The starting design is a 122-residue nanobody modelled against a PD-(D/E)XK nuclease domain-containing protein.

Target sequence: MDRPQGNIANSSGTVLEQNVVSTFKAKGFEVVKYSFWEKNKNKYGGELILKNVPFESIYGHKAYTEFLLKSKKYNLEIRIECKWQQSPGSVDEKLPYLYLNCVESMLENHIIIIIDGGGYKEGALKWIKESARTRKYQNSNMKNIQIMNIVEFMTWANNNF

Starting nanobody: QVQLQESGGGLVQAGGSLRLSCAVSGSIRSINAAGWYRQAPGKQREFVASITSEGITNYRDSVKGRFTISRDNAKNTVYLQMNSLKPEDTAVYYCNANLSRVDRPQLVSEYWGQGTQVTVSS

Predicted structure:
């Protein structure tokens, strides 16, 4: 879901975003807006959840993902996108667009897409999971794209952080 | 704890060959993907070659047919065989790997080596 500057999520996006924030705050990560961090990087420690993280889309437009997880302790940078849909709708058709942006536009080699709400069609979820697993359309083949629901994400975070 | 160490660089005449090695040390569970990048003075770092855990390779167009990437899983080592070297191949070559550690098997992290100099004289 593309949102304007100002970073106010709708109720669907707020649920997943609040879970990501709460999870990593409990693990000692500092939550900072990307634009504030970018201008004053030396004021911040090595364990961060950056919010409202920009990229240039495959259409050449400025776009944002919800988070960038940065950790010196764990030696990683992970871009995190949150997608929530409770009933079938046009968001299913946007999953290929999201996937192509992960492959072609986002700078990070590790990307987690959190998809939940129960409303995505099975074929859309299967397609994006299989595409990530097989590295579909990747030129360098260096990207690790993981698809998770919120329970899987929290389990992953608790097992690794 | 995890370290990537490049070796095999040096000075070589145009048309010659070098084999770069990237030894991965530490308690690693798996290398998800690994590759080589290079940077000449005053230029941006550029992709050279990559290899996935499934053995899928990719190459920058300018090195395709001359360079071969491979891996030895038993030694946790990634190789770049560079043949028919040209002066424009002169650069510091960096190993890059996305890998997981034994103690965090589901957490894939990115690691870089310190680089090895390759100089191709005419």
């Amino acid at each position: 879901m593309d949102r304007p500057q100002g970073n106010i999520a709708n109720s669907s996006g707020t649920v997943l975003e609040q879970n990501v924030v709460s999870t990593f705050k409990a693990k000692g990560f500092e939550v900072v807006k990307y634009s504030f961090w970018e201008k004053n990087k030396n004021k911040y420690g090595g364990e961060l959840i950056l919010k409202n993280v920009p990229f240039e889309s495959i259409y050449g437009h400025k776009a944002y993902t919800e988070f960038l997880l940065k950790s010196k302790k764990y030696n990683l940078e992970i871009r995190i996108e949150c997608k929530w849909q409770q009933s079938p709708g046009s968001v299913d058709e946007k999953l290929p667009y999201l996937y192509l942006n992960c492959v072609e536009s986002m700078l990070e080699n590790h990307i987690i897409i959190i998809i939940d709400g129960g409303g995505y069609k099975e074929g859309a979820l299967k397609w994006i999971k299989e595409s990530a697993r097989t590295r579909k359309y990747q030129n360098s083949n260096m990207k690790n794209i993981q698809i998770m629901n919120i329970v899987e994400f929290m389990t992953w975070a608790n097992n690794n952080f | 704890q995890v370290q990537l160490q490049e070796s095999g660089g040096g000075l070589v005449q145009a048309g010659g060959s070098l084999r770069l090695s990237c030894a991965v040390s530490g308690s690693i569970r798996s290398i998800n993907a690994a590759g080589w990048y290079r940077q000449a003075p005053g230029k941006q770092r550029e992709f050279v070659a990559s290899i996935t855990s499934e053995g899928i390779t990719n190459y920058r167009d300018s090195v395709k047919g001359r360079f071969t990437i491979s891996r030895d899983n038993a030694k946790n080592t990634v190789y770049l065989q560079m043949n028919s070297l040209k002066p424009e191949d002169t650069a510091v070559y960096y190993c890059n790997a996305n890998l997981s550690r034994v103690d965090r098997p589901q957490l894939v992290s990115e690691y870089w080596g310190q680089g090895t100099q390759v100089t191709v004289s005419s």

All structures and outcomes here come from computational prediction and assessment of the interface, not from measurement. Residues are numbered sequentially along each chain, without an antibody numbering scheme.

The nanobody covers two patches. Its CDR1 and CDR2, framework Phe47 and CDR3 residues Asn96 and Asn98 gather around the target loop running from Arg135 to Met142. Farther along CDR3, binder Leu107 sits among target Tyr74, Leu76, Trp156, Asn160 and Phe161, while binder Glu110 hydrogen-bonds to target Asn109. Each round is compared with the reference, the best design up to that point.

## Round 1: position 50

The CDR2 substitution p.Ser50His is predicted to improve binding greatly. Serine hydrogen-bonds to the backbone of target Ser140 and touches Met142, whereas histidine lies against target Arg135, Gln138 and Met142. The larger ring plausibly fills the space beside this loop better.

Other contacts shift too. Binder Tyr37 gains a hydrogen bond to the target Met142 backbone, and binder Phe47 and Glu54 reach target Asn141 and Arg133, respectively. Binder Ala33 leaves Met142, and binder Asn58 and Asn98 lose their bonds to the loop backbone. His50 is carried forward.

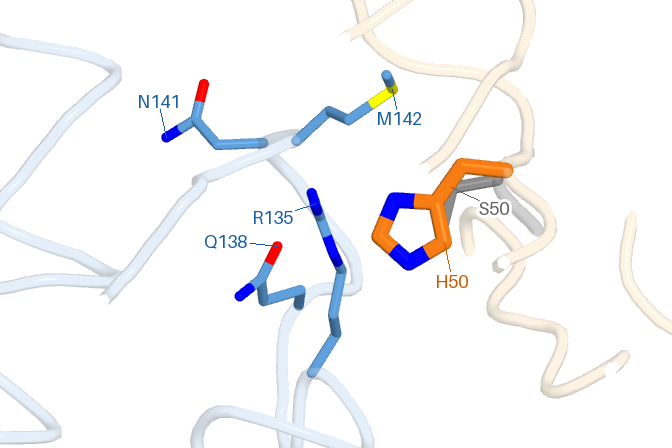
The p.Ser50His site near target Arg135, Gln138, Asn141 and Met142 (blue), with the old binder laid onto the new pose, the old side chain gray and the new one orange. The close-ups each come from a single predicted structure, whose polar contacts are dashed; the description keeps to bonds found in a majority of the models.

## Round 2: positions 32 and 109

The pair p.Asn32Tyr + p.Ser109Tyr is computed to be roughly neutral. In CDR1, Asn32 gives up its hydrogen bond to target Arg135, and the tyrosine finds no lasting partner. In CDR3, where Ser109 only grazes target Tyr74, Tyr109 bonds to that residue's backbone and rests on target Asn75 and Leu76. Gains and losses may cancel, but neither substitution is tested alone. The reference is unchanged.

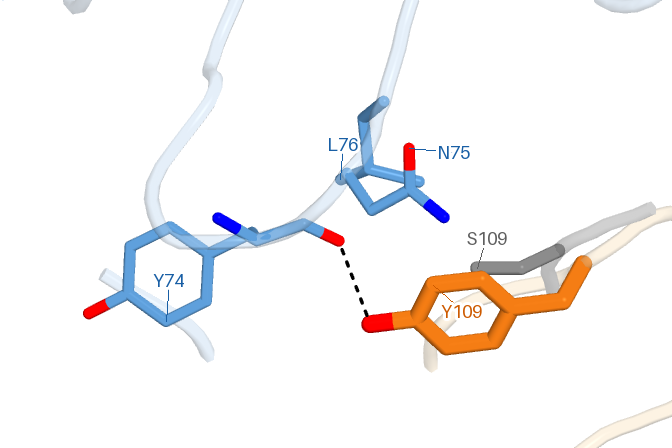
The p.Ser109Tyr site with target Tyr74, Asn75 and Leu76.

## Round 3: position 110

The calculation disfavors p.Glu110Asp. Glu110 in CDR3 hydrogen-bonds to target Asn109, while aspartate makes only faint contact with target Asn75 and Asn109. The charge is the same but the side chain is one methylene shorter, which suggests that reach matters. Glutamate stays.

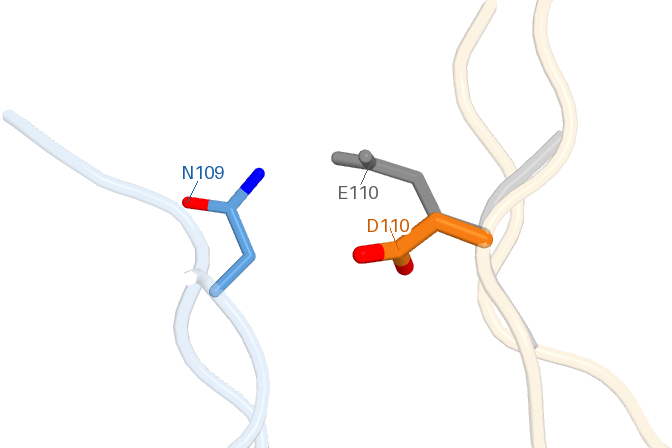
The p.Glu110Asp site with target Asn109.

## Round 4: position 34

With p.Ala34Val, the nanobody is a better predicted binder. This CDR1 residue only brushes target Met142 as either alanine or valine, so the contacts do not explain the gain. Val34 joins His50 in the reference.

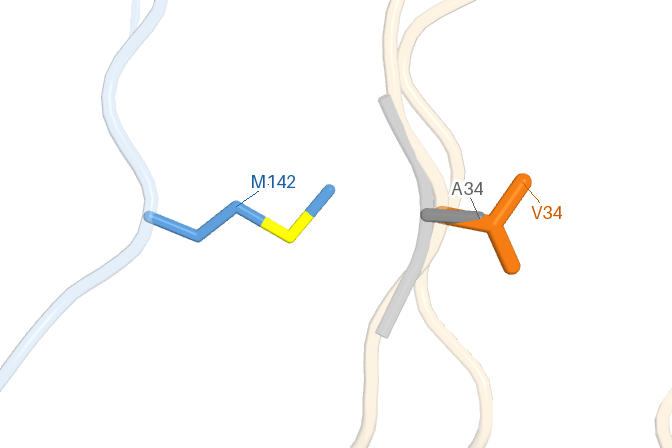
The p.Ala34Val site with target Met142.

## Round 5: position 110

Repeated with Val34 present, p.Glu110Asp is computed to be strongly unfavorable. The hydrogen bond to target Asn109 disappears again. In addition, binder Asn32 loses its bond to target Arg135, and binder His50 parts from target Gln138. These further losses may account for the larger penalty, and Glu110 is retained.

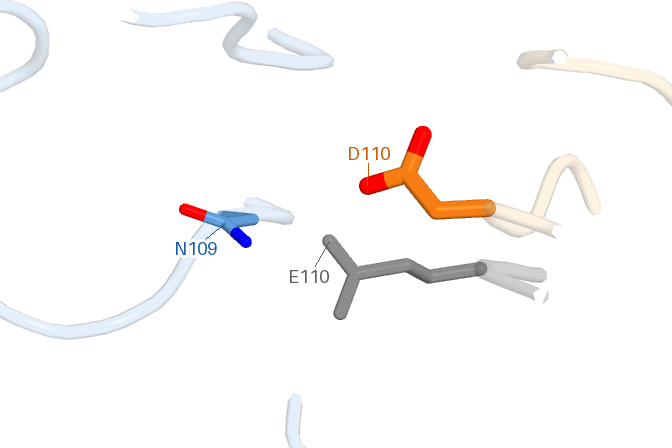
A close view of p.Glu110Asp beside target Asn109.

## Round 6: positions 50 and 54

Together, p.His50Arg + p.Glu54Thr are predicted to impair binding severely. In the reference, His50 lies against target Arg135, Gln138 and Met142, and Glu54 forms a salt bridge with target Arg133. The variant cannot be placed reliably, so its contacts are unknown. Making CDR2 more positive beside these target arginines could cause repulsion, although the two effects cannot be separated. Neither substitution is kept.

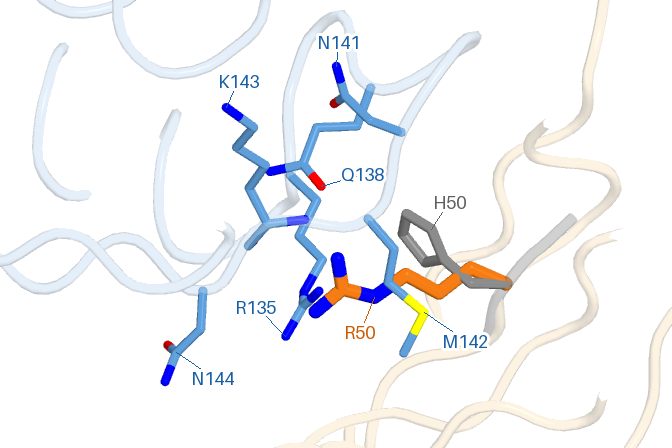
The p.His50Arg site, with the variant laid onto the earlier pose, near target Arg135, Gln138 and Asn141 through Asn144.

## Round 7: position 107

The CDR3 substitution p.Leu107Trp gives a much poorer predicted binder. Leucine nestles against target Tyr74, Leu76, Trp156 and Asn160, and its backbone hydrogen-bonds to Asn160. Tryptophan reaches target Ile78 and Phe161 but loses Tyr74 and that hydrogen bond. Binder Asn58 also loses its bond to the target Arg135 backbone. The bulky ring may prevent CDR3 from seating in this largely hydrophobic pocket. Leu107 stays.

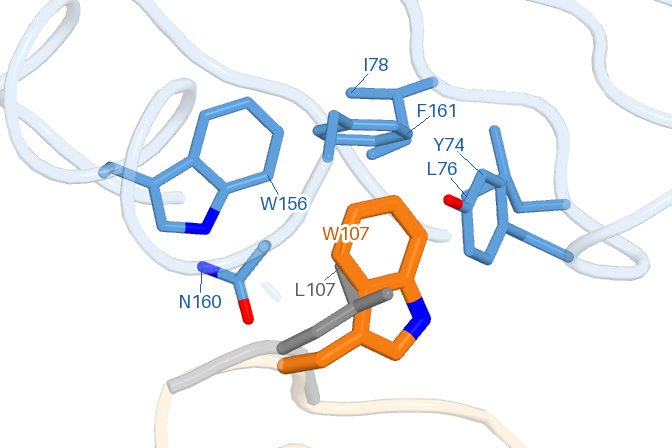
The p.Leu107Trp site with target Tyr74, Leu76, Ile78, Trp156, Asn160 and Phe161.

## Round 8: positions 59 and 107

The combination p.Tyr59Phe + p.Leu107Gly is heavily disfavored by the calculation. No dependable model of the complex emerges. In the reference, binder Tyr59 hardly meets target Asn139, whereas Leu107 occupies the pocket. Glycine would empty that pocket and loosen the backbone, making it the likelier cause, though the pair does not prove this. The reference stands.

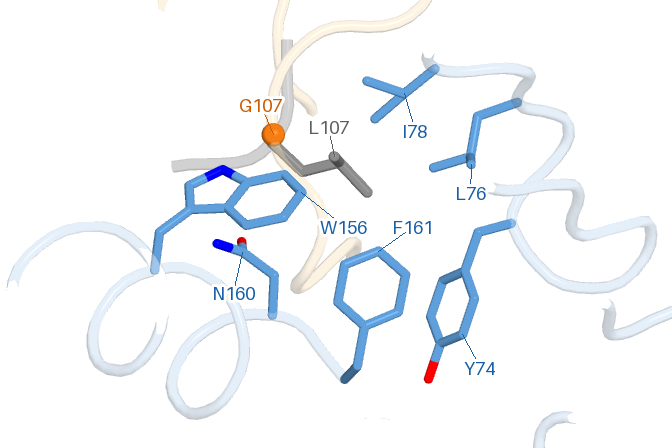
The p.Leu107Gly site, with the variant laid onto the earlier pose, near target Tyr74, Leu76, Ile78, Trp156, Asn160 and Phe161.

## Round 9: position 59

The substitution p.Tyr59Arg is predicted to be harmless, with no clear benefit. Both side chains make only marginal contact with target Asn139. Tolerance of such different chemistry fits a CDR2 position at the edge of the interface. The reference keeps Tyr59.

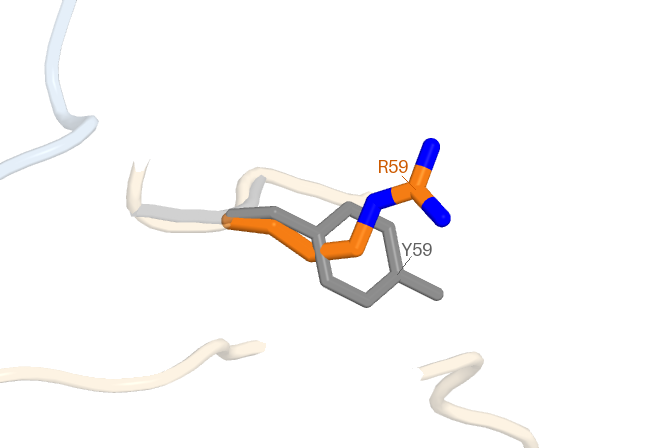
The p.Tyr59Arg site, with no target residue close enough to be drawn.

## Round 10: positions 98 and 109

The calculation favors p.Asn98Gln + p.Ser109Thr, both in CDR3. Gln98 preserves the hydrogen bond that asparagine makes to target Arg135, and it also touches target Met142 and bonds to its backbone. Ser109 has no consistent partner, but Thr109 leans on target Leu76. Binder His50 meanwhile loses contact with target Gln138.

Glutamine's extra length and threonine's extra methyl group could each contribute, and the credit belongs to the pair. Both enter the reference.

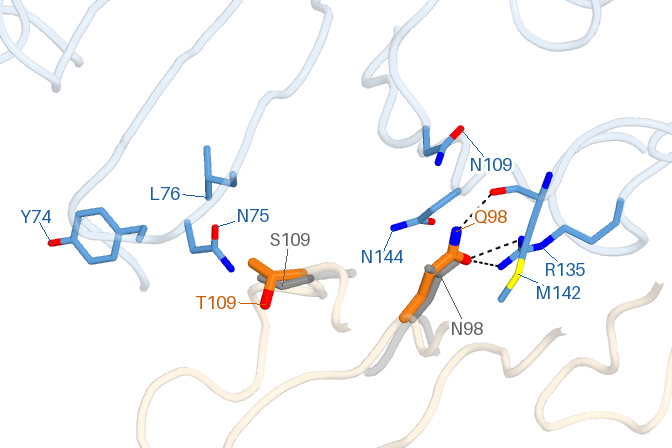
The p.Asn98Gln + p.Ser109Thr sites with target residues including Tyr74, Leu76, Arg135 and Met142.

## Round 11: position 98

The substitution p.Gln98Asp is predicted to be harmful. Aspartate forms a salt bridge with target Arg135 but gives up glutamine's packing and backbone hydrogen bond at target Met142. Binder Asn96 also loses Met142, although binder His50 regains target Gln138. Spanning the loop appears to be worth more here than pairing charges, and Gln98 is kept.

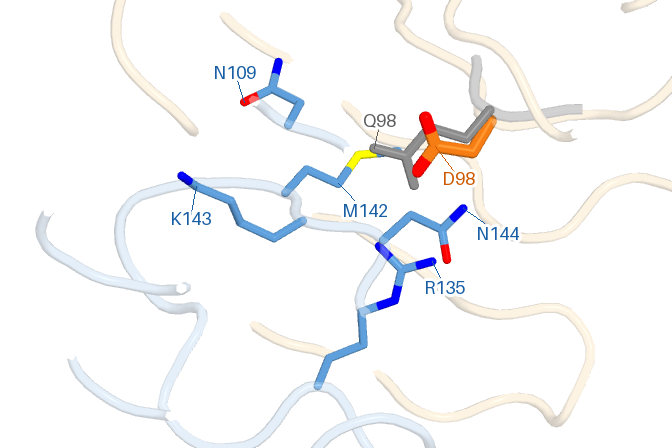
The p.Gln98Asp site with target Asn109, Arg135, Met142, Lys143 and Asn144.

## Round 12: position 107

Introducing p.Leu107Tyr is computed to be highly unfavorable. Tyrosine still meets target Tyr74, Leu76, Asn160 and Phe161, but it lacks leucine's contact with Trp156 and its backbone bond to Asn160. Binder Thr109 leaves target Leu76, and binder Asn58 loses its bond to target Arg135. As with tryptophan, an aromatic ring seems to fit the pocket poorly. Leucine remains.

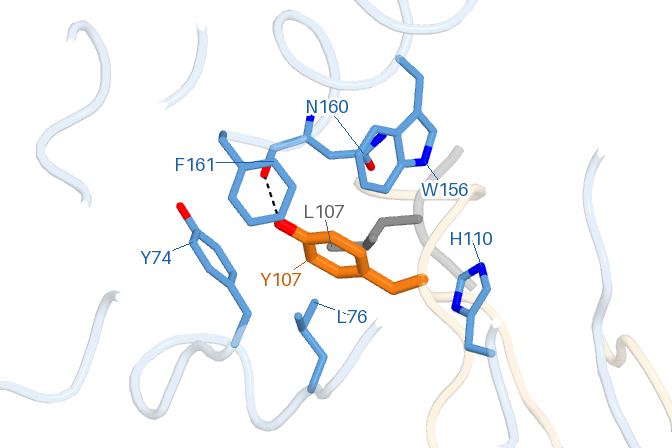
The p.Leu107Tyr site with target Tyr74, Leu76, His110, Trp156, Asn160 and Phe161.

## Round 13: positions 54 and 107

The variant p.Glu54Thr + p.Leu107Ile is a far poorer predicted binder. Its placement is too uncertain for contacts to be read. Threonine cannot reproduce the salt bridge from Glu54 to target Arg133, and isoleucine branches closer to the backbone than leucine, which may alter its fit in the pocket. Either or both could be responsible, and neither is adopted.

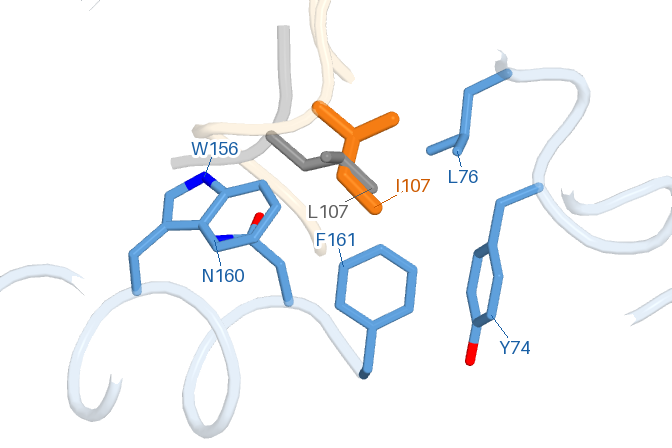
The p.Leu107Ile site with target Tyr74, Leu76, Trp156, Asn160 and Phe161.

## Round 14: position 107

On its own, p.Leu107Asp is predicted to impair binding sharply. The model gives no trustworthy bound arrangement. Leucine's neighbors include target Leu76, Trp156 and Phe161, and burying a short, charged side chain among these nonpolar groups would probably be costly. The reference is retained.

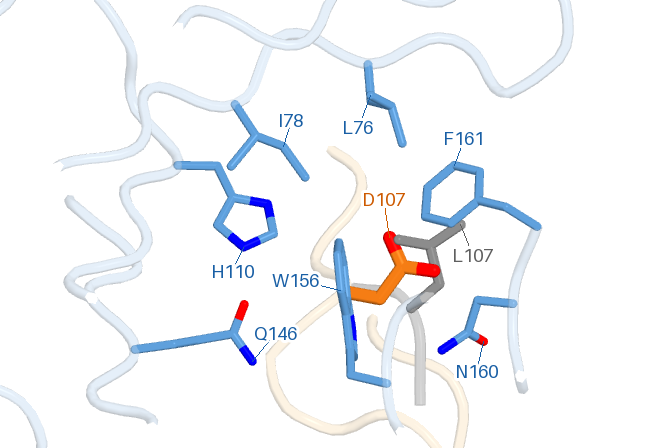
The p.Leu107Asp site, with the variant laid onto the earlier pose, near target residues including Leu76, Trp156, Asn160 and Phe161.

## Round 15: positions 33 and 109

The calculation strongly disfavors p.Ala33Tyr + p.Thr109Tyr. In the reference, Ala33 in CDR1 lightly touches target Arg135 and Met142, and Thr109 rests on target Leu76. The variant has no reliable pose for comparison. Since Tyr109 is tolerated in round 2, crowding at position 33 is a reasonable guess, but that round has a different background and partner substitution. Neither change is kept.

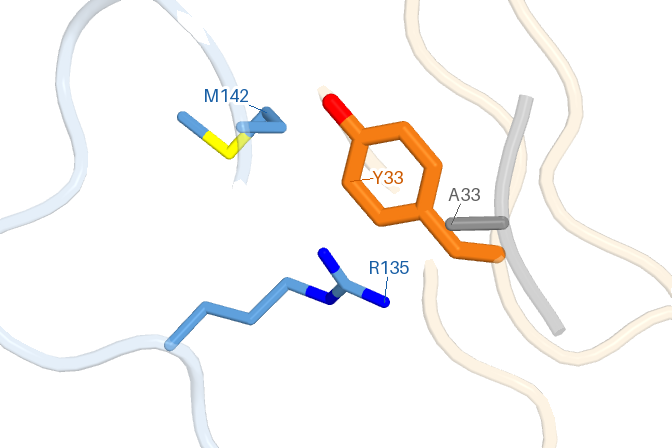
The p.Ala33Tyr site with target Arg135 and Met142.

## The resulting design and what the target favors

The best design is the reference from round 10, carrying p.Ala34Val + p.Ser50His + p.Asn98Gln + p.Ser109Thr. It is a far better predicted binder than the starting nanobody, and its interface is modelled with confidence.

Final nanobody: QVQLQESGGGLVQAGGSLRLSCAVSGSIRSINAVGWYRQAPGKQREFVAHITSEGITNYRDSVKGRFTISRDNAKNTVYLQMNSLKPEDTAVYYCNAQLSRVDRPQLVTEYWGQGTQVTVSS

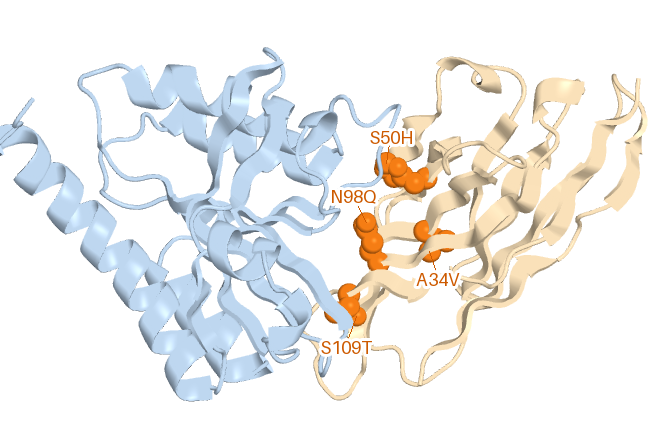
The whole final complex, with the target pale blue, the binder pale orange and the side chains that differ from the start as orange spheres.

At the target loop from Arg135 to Met142, the predictions favor binder side chains that reach both ends: histidine at position 50 and a long, neutral glutamine at 98. Binder Tyr37, Phe47 and Asn96 add packing around Met142. Binder Glu54 pairs with target Arg133 and seems worth preserving, though it is never changed alone. Valine is favored over alanine at binder position 34, for reasons the contacts leave open.

At the pocket formed by target Tyr74, Leu76, Trp156, Asn160 and Phe161, the predictions favor leucine, a medium-sized aliphatic residue, at binder position 107. Nearby, they favor glutamate at binder position 110, long enough to reach target Asn109. Binder Thr109, favored together with Gln98, adds contact with target Leu76.

The predictions argue against aromatic residues or aspartate at binder position 107, and against shortening 98 or 110 to aspartate. Glycine or isoleucine at 107, arginine at 50, threonine at 54 and tyrosine at 33 also call for caution, although each appears only in disfavored pairs.